# Nanobody design against PTS sugar transporter subunit IIA

Target, PTS sugar transporter subunit IIA from Acholeplasmataceae: MNIFKETHIYLDLAIENKQALFNFIGDELKKLGRVTESKDFVRALNKRESEISTGIGDGLAIPHALDTSVLFPTVLYMRLKEPIAYEALDQKPVQEIFSIAMPNSYQKEHLEILSKIANLYLDDATKEALQAANTASKVYQLLSKTLK

Starting nanobody, numbered sequentially along the chain: QVQLQESGGGLVMTGGSLRLSCAVSGRTPFLLEMAWFRQAPGKEREFVSGMNFLGLLTYSADSVKDRFTISRDKTKNTVYLQMNSLKPEDTAVYYCAAGRRLGPEIPTEPEEYAYWGQGTQVTVSS

Computed backbone of the complex, before any changes:
């Protein structure tokens, strides 16, 4: 089961705020058959977010959780039509989101995926190419090697 | 690029405390593995304490793990090293370092870190 697929990519997404984003993530994971219940994963996201913000800087957030509701490891990529307030660590609004959902036993894989995504954003050329991609196919081409 | 500037070094008596600060500037400073190293005269640079890019995992060398604590300011881009119960053998130049290669474990070798500060002298007198 692939952790990242072209159907996990959402561009020009209209989202009003952080809670609406989390609800969208839970609902889409349920629609994709990746979680047992949307509300259970949303609760896990909120619990994780309360520890320290997942808005890690420069317009990027990585809302993530390990939870018993997660059936299969999953990564979503979302680009918002307009940036939202997120209480990010650098105090800037967020417009790009990678969300990570993992079963509880996947702690090592969870940290590895987080590291891969963060490393992706340390490379300016890769970050700029991703931000310029306007189709799910192009985004998938740029990310599939990193996230396979 | 990433720039690191240490401060807080100085002269202190045995048993005393100091807090070192490392101001971090540049792009995406919260996406860096951060560590403190030290170098005493005539010795190689050695790992003291480090934290992962999320700030949730920390690791300290056995020689300091009950005395030194690495931390990060939530609202300022500053990393700290709290040094307690200082001993003369802690005398060294202390360096803040940042790594671009992010992984699940905290690296302890100097070669793992791409960015370095200029260092701050800590001197512990008997």
């Amino acid at each position: 089961m692939n952790i990242f697929k072209e159907t996990h990519i959402y561009l020009d997404l209209a989202i009003e705020n952080k809670q609406a984003l989390f609800n969208f993530i839970g609902d889409e994971l349920k629609k994709l058959g990746r979680v047992t219940e949307s509300k259970d994963f949303v609760r896990a996201l909120n619990k994780r977010e309360s520890e320290i913000s997942t808005g890690i800087g420069d317009g990027l957030a990585i809302p993530h959780a390990l939870d018993t509701s997660v059936l299969f490891p999953t990564v979503l990529y979302m680009r918002l039509k307009e940036p939202i307030a997120y209480e990010a660590l650098d105090q800037k609004p967020v417009q790009e989101i990678f969300s990570i959902a993992m079963p509880n036993s996947y702690q090592k894989e969870h940290l590895e995926i987080l590291s891969k995504i963060a490393n992706l954003y340390l490379d300016d050329a890769t970050k700029e190419a991703l931000q310029a991609a306007n189709t799910a196919s192009k985004v998938y081409q740029l990310l599939s090697k990193t996230l396979k | 690029q990433v720039q690191l500037q240490e401060s807080g070094g100085g002269l202190v008596m045995t048993g005393g405390s100091l807090r070192l600060s490392c101001a971090v500037s540049g792009r995406t400073p919260f996406l860096l593995e951060m560590a403190w190293f030290r170098q005493a005269p005539g010795k190689e640079r050695e790992f003291v304490s480090g934290m992962n890019f999320l700030g949730l995992l920390t690791y300290s060398a056995d020689s300091v793990k009950d005395r030194f604590t690495i931390s990060r300011d939530k609202t300022k881009n500053t990393v700290y090293l709290q040094m307690n119960s200082l001993k003369p053998e802690d005398t060294a130049v202390y360096y803040c370092a940042a790594g671009r290669r992010l992984g699940p474990e905290i690296p302890t070798e100097p070669e793992e870190y791409a960015y370095w500060g200029q260092g701050t002298q800590v001197t512990v007198s008997s």

All structures and binding effects here are computed, not measured, and may be mistaken.

## Round 1: Leu31Phe

Leu31 in the nanobody's CDR1 becomes a larger, aromatic phenylalanine. The model cannot place the starting design reliably on the target, so the leucine has no known partners. Predicted binding is unchanged. The placement stays uncertain, and the starting design remains the parent.

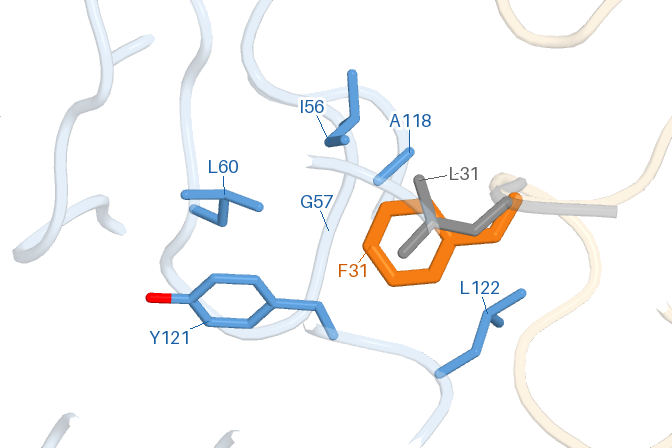
Leu31Phe near target Ile56, Leu60, Tyr121 and Leu122, with the old side chain gray, the new one orange and target residues blue. Throughout, dashed lines are the polar contacts of just the one model drawn; the discussion ignores those that don't recur across predictions.

## Round 2: Leu31Gly and Arg100Tyr

Leu31 loses its side chain, while Arg100 in CDR3 trades its positive charge for an aromatic ring. Neither has established contacts. The pair reduces predicted binding and is dropped. With no dependable pose, the loss cannot be traced to either change.

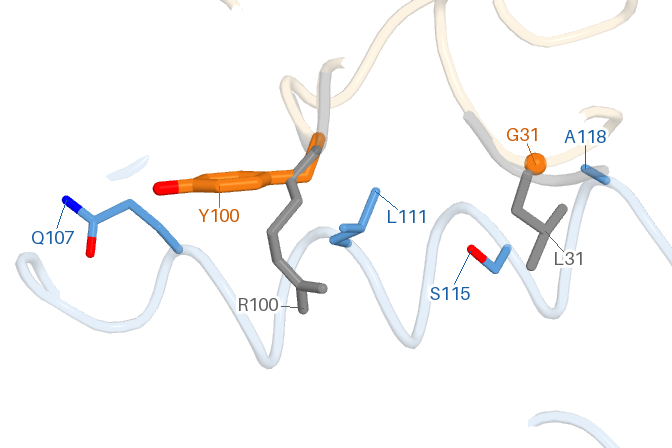
Leu31Gly and Arg100Tyr with target Gln107, Leu111, Ser115 and Ala118, the parent overlaid on the new pose.

## Round 3: Phe30Lys

A flexible, charged lysine replaces Phe30 in CDR1, whose partners are unknown. By the model, this variant is less likely to bind, and the parent stays. The complex is still too uncertain for contacts to explain why.

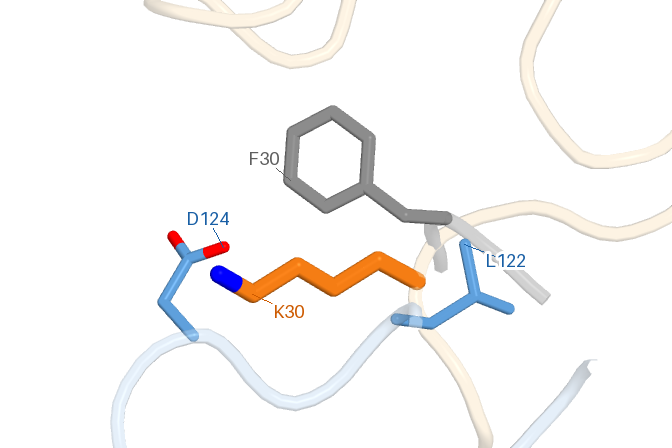
Phe30Lys with target Leu122 and Asp124, the parent overlaid on the new pose.

## Round 4: Arg100Tyr

The tyrosine is now tried alone, again replacing an arginine with no defined contacts. Predicted binding is reduced, so Arg100 stays. This change may account for the loss in round 2, though no reliable structure shows how.

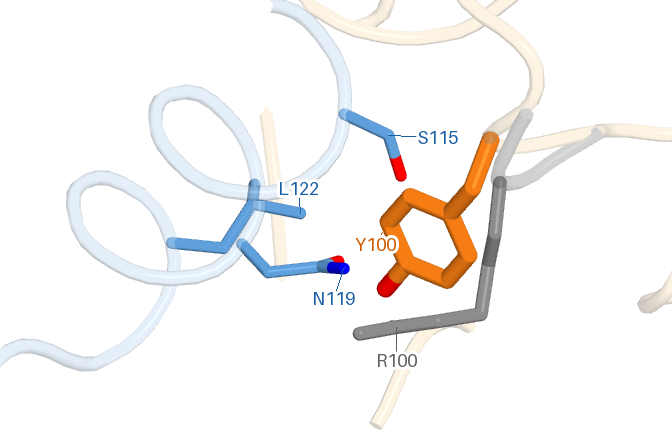
Arg100Tyr with target Ser115, Asn119 and Leu122, the parent overlaid on the new pose.

## Round 5: Phe30Ala

Phe30, still without known partners, is trimmed to alanine. Predicted binding is essentially unchanged, and the change is not kept. Since neither version settles on the target, this says little about the ring's value in a defined interface.

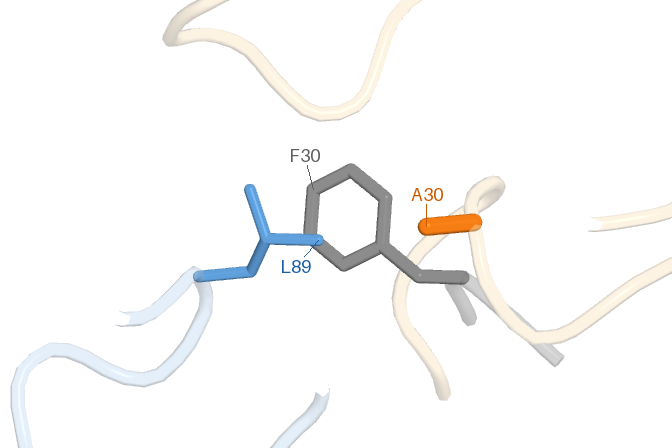
Phe30Ala with target Leu89, the parent overlaid on the new pose.

## Round 6: Gly103Asp

Aspartate brings a negative charge and less backbone freedom to CDR3 Gly103, whose surroundings are unresolved. The change is predicted to destabilize the complex and is discarded. The pose remains ambiguous, leaving the cause open.

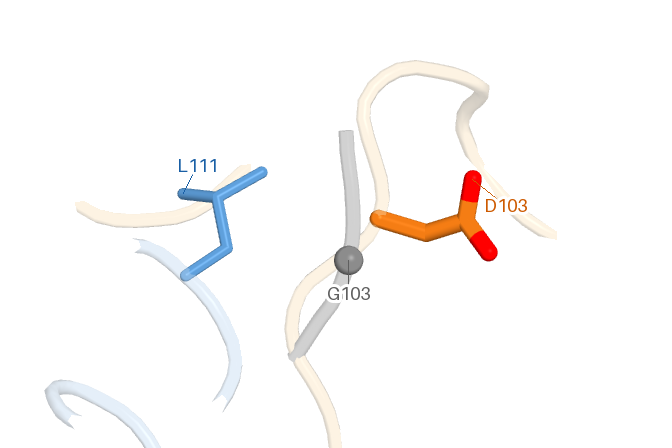
Gly103Asp with target Leu111, the parent overlaid on the new pose.

## Round 7: Gly55Ala

A methyl group is added at Gly55 in CDR2, another residue without assigned contacts. Predicted binding is greatly improved, and this variant becomes the parent.

The model now places the nanobody with confidence, with Ala55 just grazing target Leu111 and Leu114. Such light contact seems too little to explain the gain. Alanine allows fewer backbone conformations than glycine, so it may hold CDR2 in a shape that fits the target.

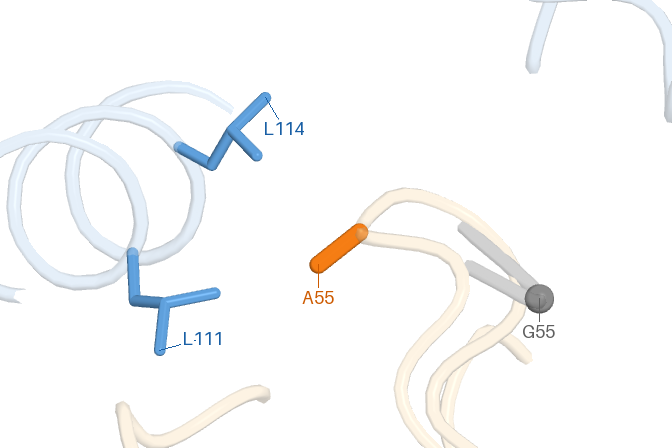
Gly55Ala with target Leu111 and Leu114, the parent overlaid on the new pose.

## Round 8: Phe30Gln

Polar glutamine replaces Phe30, which in the new parent rests against target Ile56 and Asp58. Predicted binding stays about level, and the parent is retained.

Gln30 only brushes target Leu122. Elsewhere in CDR1, Arg27 gains a salt bridge to target Asp124 and Thr28 meets target Ile56, which may offset the loss of the ring.

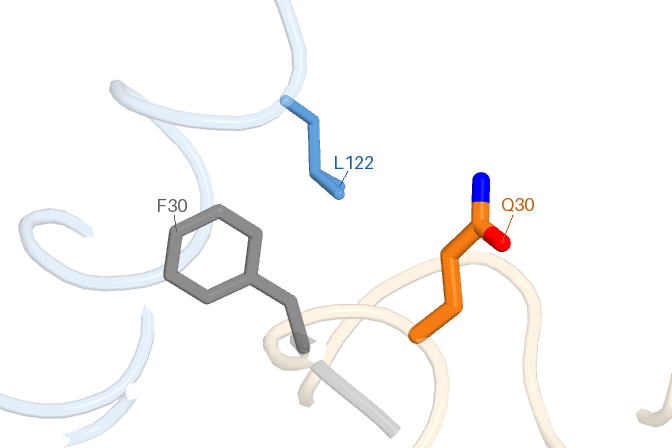
Phe30Gln with target Leu122, the parent overlaid on the new pose.

## Round 9: Pro29Ala

Pro29 in CDR1, at the fringe of target Ile56 and Gly57, becomes alanine. The change is predicted to stabilize the complex and is carried forward.

Ala29 sits against target Gly57 and Asp90. Its neighbor Phe30 gains a backbone-to-backbone hydrogen bond with target Ile56 and reaches target Leu60. Nanobody Leu54 picks up target Ile62, while Pro104 loses contact with target Glu112. Removing the proline ring probably lets CDR1 lie closer along the target's loop.

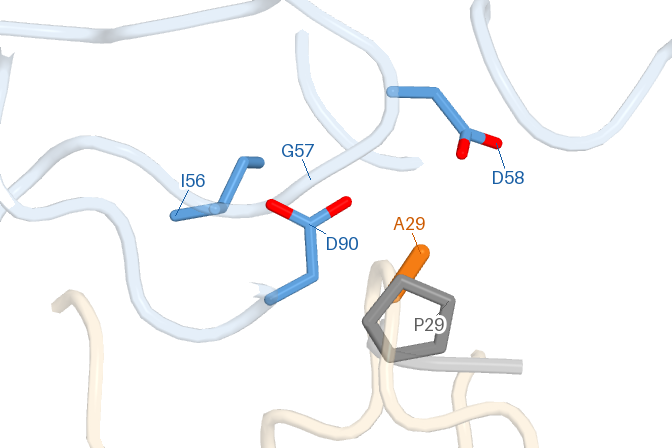
Pro29Ala with target Ile56, Gly57, Asp58 and Asp90.

## Round 10: Leu54Gln

Leu54 in CDR2 becomes glutamine. The leucine nestles among target Ile62, His64 and Leu114, and its backbone hydrogen-bonds to target Arg48 and His64. Predicted binding is reduced, so the leucine stays.

Gln54 keeps those backbone bonds and adds hydrogen bonds to target Arg48 and the backbone of target Ser53. It lies against target Ile56 and His64 but leaves Ile62 and Leu114. Nanobody Leu102 reaches target Leu114, while Leu56 loses target Ile52 and Gly103 loses its backbone bond to target Ser115. The extra hydrogen bonds apparently cannot repay the lost hydrophobic fit.

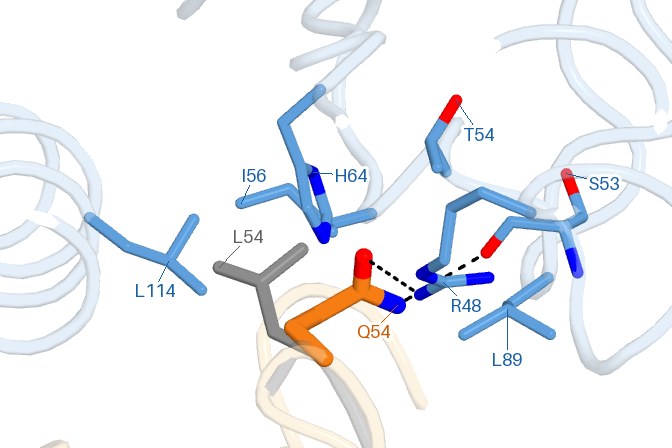
Leu54Gln with target Arg48, Ser53, Ile56, His64 and Leu114.

## Round 11: Leu32Ile and Leu54Thr

CDR1 Leu32, which leans on target Ile56, becomes isoleucine, and Leu54 in its Ile62, His64 and Leu114 pocket becomes threonine. The model rates this variant less likely to bind, and neither change is kept.

Ile32 still meets target Ile56. Thr54 retains the backbone bonds and touches target Ile56 and Leu114, but no longer rests against Ile62 or His64. Nanobody Leu102 again reaches target Leu114. The contacts point toward position 54, though this round cannot separate the two changes.

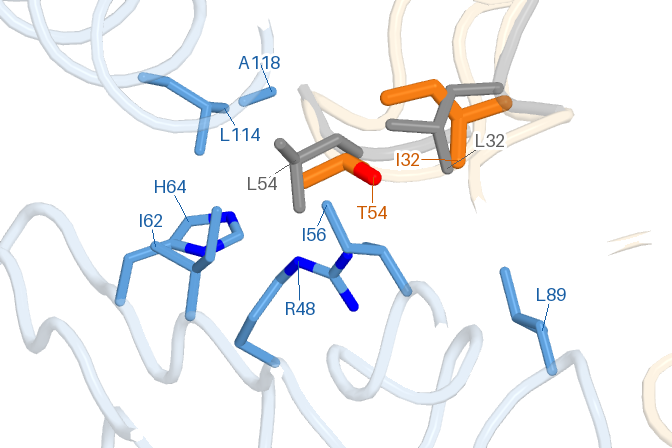
Leu32Ile and Leu54Thr with target Arg48, Ile56, Ile62, His64 and Leu114.

## Round 12: Leu57Glu

Glutamate replaces CDR2 Leu57, which lies against target Leu111. Predicted binding is unchanged, and the parent stands. Glu57 gives up that contact and hydrogen-bonds to target Gln107. The even trade suggests an edge position with room for either chemistry.

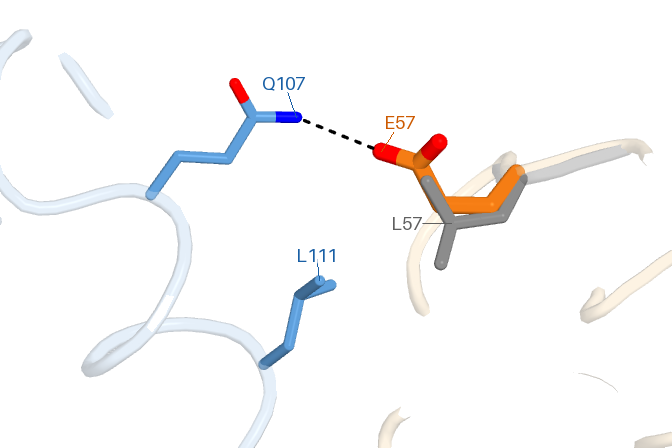
Leu57Glu with target Gln107 and Leu111.

## Round 13: Leu32Asn

Leu32, beside target Ile56, becomes the similarly sized but polar asparagine. The model finds the variant about as likely to bind, and it is not adopted. Asn32 keeps the contact, and nanobody Leu54 now also touches target Ile56. Position 32 does not appear to need a hydrophobic side chain.

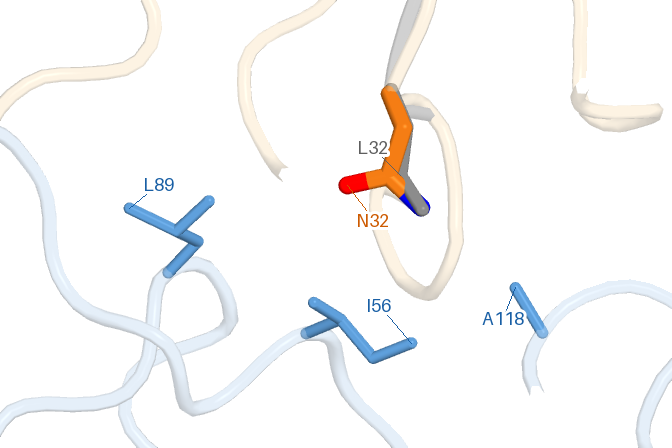
Leu32Asn with target Ile56, Leu89 and Ala118.

## Round 14: Leu54Lys and Leu56Ser

Two CDR2 leucines change together. Lysine replaces Leu54 among target Ile62, His64 and Leu114, and serine replaces Leu56 against target Arg48, Glu51 and Ile52. Predicted binding is sharply reduced, and both leucines stay.

The model can no longer settle on a placement. A positive charge in a largely hydrophobic pocket near target Arg48 is plausibly costly, as is the loss of Leu56's bulk, but their shares are unknown.

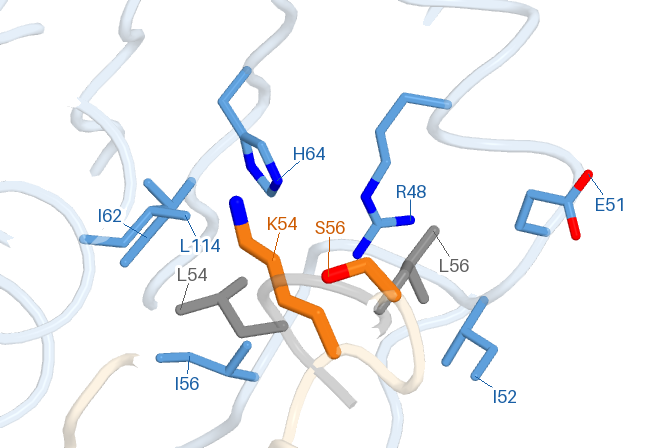
Leu54Lys and Leu56Ser overlaid on the parent's pose, with target Arg48, Glu51, Ile52, Ile62, His64 and Leu114.

## Round 15: Phe30Gly and Pro104Gly

Glycine replaces both Phe30 and CDR3 Pro104. Phe30 contacts target Ile56, Gly57, Asp58, Leu60, Tyr121 and Leu122, and shares a backbone hydrogen bond with Ile56. Pro104 only skims target Leu111 and Ser115. The pair is predicted to destabilize the complex and is set aside.

Gly104 makes the same light contacts, while Gly30 loses the hydrogen bond and merely grazes target Ile56, Ala118 and Leu122. Losing the ring is a likely cause, although Phe30 proved replaceable in earlier parents and looser loops could also contribute.

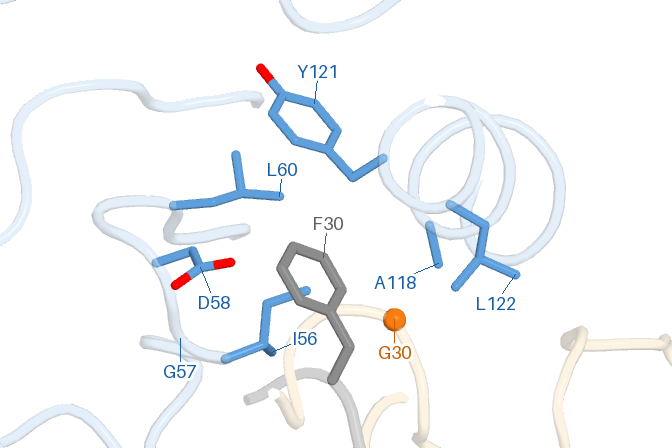
Phe30Gly with target Ile56, Gly57, Asp58, Leu60, Tyr121 and Leu122.

## Round 16: Leu57Val

Nanobody Leu57, against target Leu111, is shortened to valine. Predicted binding holds steady, so the parent is kept. Val57 still reaches Leu111, which, like the glutamate result, suggests a tolerant position.

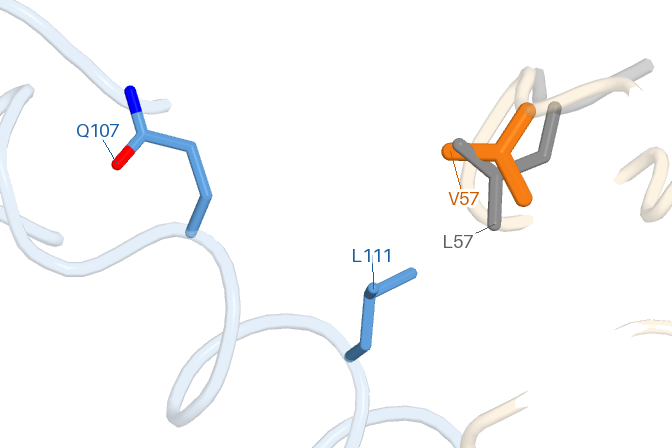
Leu57Val with target Gln107 and Leu111.

## Round 17: Thr28Ile and Phe53Val

Isoleucine replaces CDR1 Thr28, which lightly touches target Leu89 and Asp90. Valine replaces CDR2 Phe53, whose backbone hydrogen-bonds to target Arg48. Predicted binding is improved, and both changes pass into the new parent.

Ile28 presses more fully against target Leu89 and Asp90. Val53 lacks the bond to Arg48 but settles against target Ile52. Each branched hydrophobic side chain finds a nonpolar partner, which may explain the gain, though neither is tested alone.

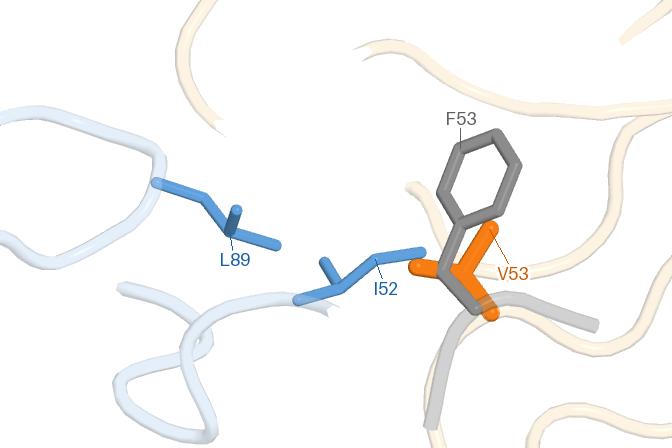
Phe53Val with target Ile52 and Leu89.

## Round 18: Leu54Thr

Threonine alone now replaces Leu54, which still sits among target Ile62, His64 and Leu114. By the model, the variant is less likely to bind, and the leucine is retained.

Thr54 preserves the backbone bonds to target Arg48 and His64, but of the three pocket residues it rests only against Leu114. Nanobody Leu102 gains target Ala118 without making up the difference. Threonine is probably too short and polar to fill the pocket, which also fits round 11.

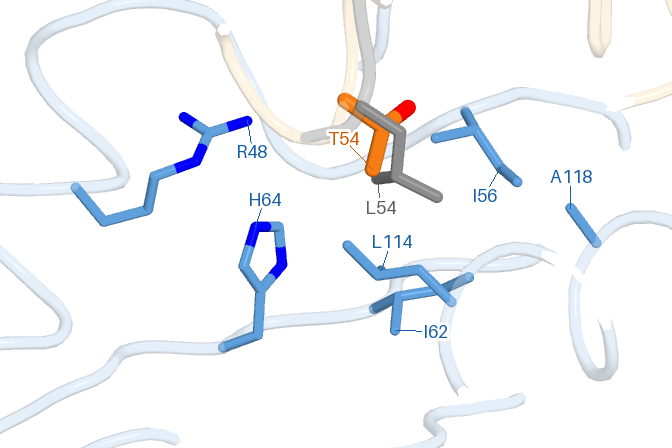
Leu54Thr with target Arg48, Ile56, Ile62, His64 and Leu114.

## The resulting design

The best design is the round 17 variant, carrying Thr28Ile, Pro29Ala, Phe53Val and Gly55Ala. Its predicted binding is greatly improved over the start, and its interface is modelled with confidence.

Final nanobody: QVQLQESGGGLVMTGGSLRLSCAVSGRIAFLLEMAWFRQAPGKEREFVSGMNVLALLTYSADSVKDRFTISRDKTKNTVYLQMNSLKPEDTAVYYCAAGRRLGPEIPTEPEEYAYWGQGTQVTVSS

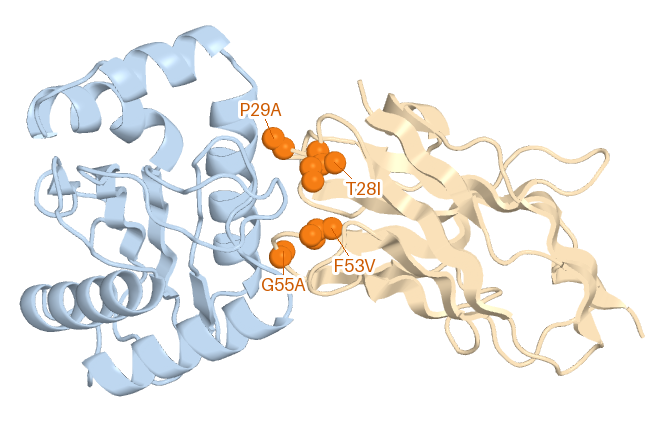
The final complex, with the target pale blue, the nanobody pale orange and the side chains that differ from the start as orange spheres.

## What this target wants from a binder

The predictions favor hydrophobic side chains presented by well-shaped CDR1 and CDR2 loops. The clearest preference is for leucine at nanobody position 54, against target Ile62, His64 and Leu114, with its backbone bonded to Arg48 and His64. Beside it, Val53 and Leu56 cover target Ile52. Alanine at 55 gives the largest predicted gain, probably through loop shape.

In CDR1, the model favors alanine over proline at 29. This accompanies a backbone bond from Phe30 to target Ile56, with the ring spread across Leu60, Tyr121 and Leu122. Ile28, supported only jointly with Val53, covers target Leu89, and Arg27 forms a salt bridge with target Asp58.

In CDR3, Arg100 lies against target Leu122, and Leu102 meets Ser115 and bonds through its backbone to Asn119. Framework Arg72 touches target Ile52 and Leu89, and Asn77 bonds to the Leu89 backbone. Of these nanobody residues, only Arg100 is tested. Positions 32 and 57 accept polar replacements without predicted gain or loss.

The predictions argue against polar or shorter side chains at 54, even when they add hydrogen bonds, and against the Leu54Lys/Leu56Ser and Phe30Gly/Pro104Gly pairs. Lys30, Tyr100 and Asp103 are also disfavored, though only in a starting design whose placement is uncertain.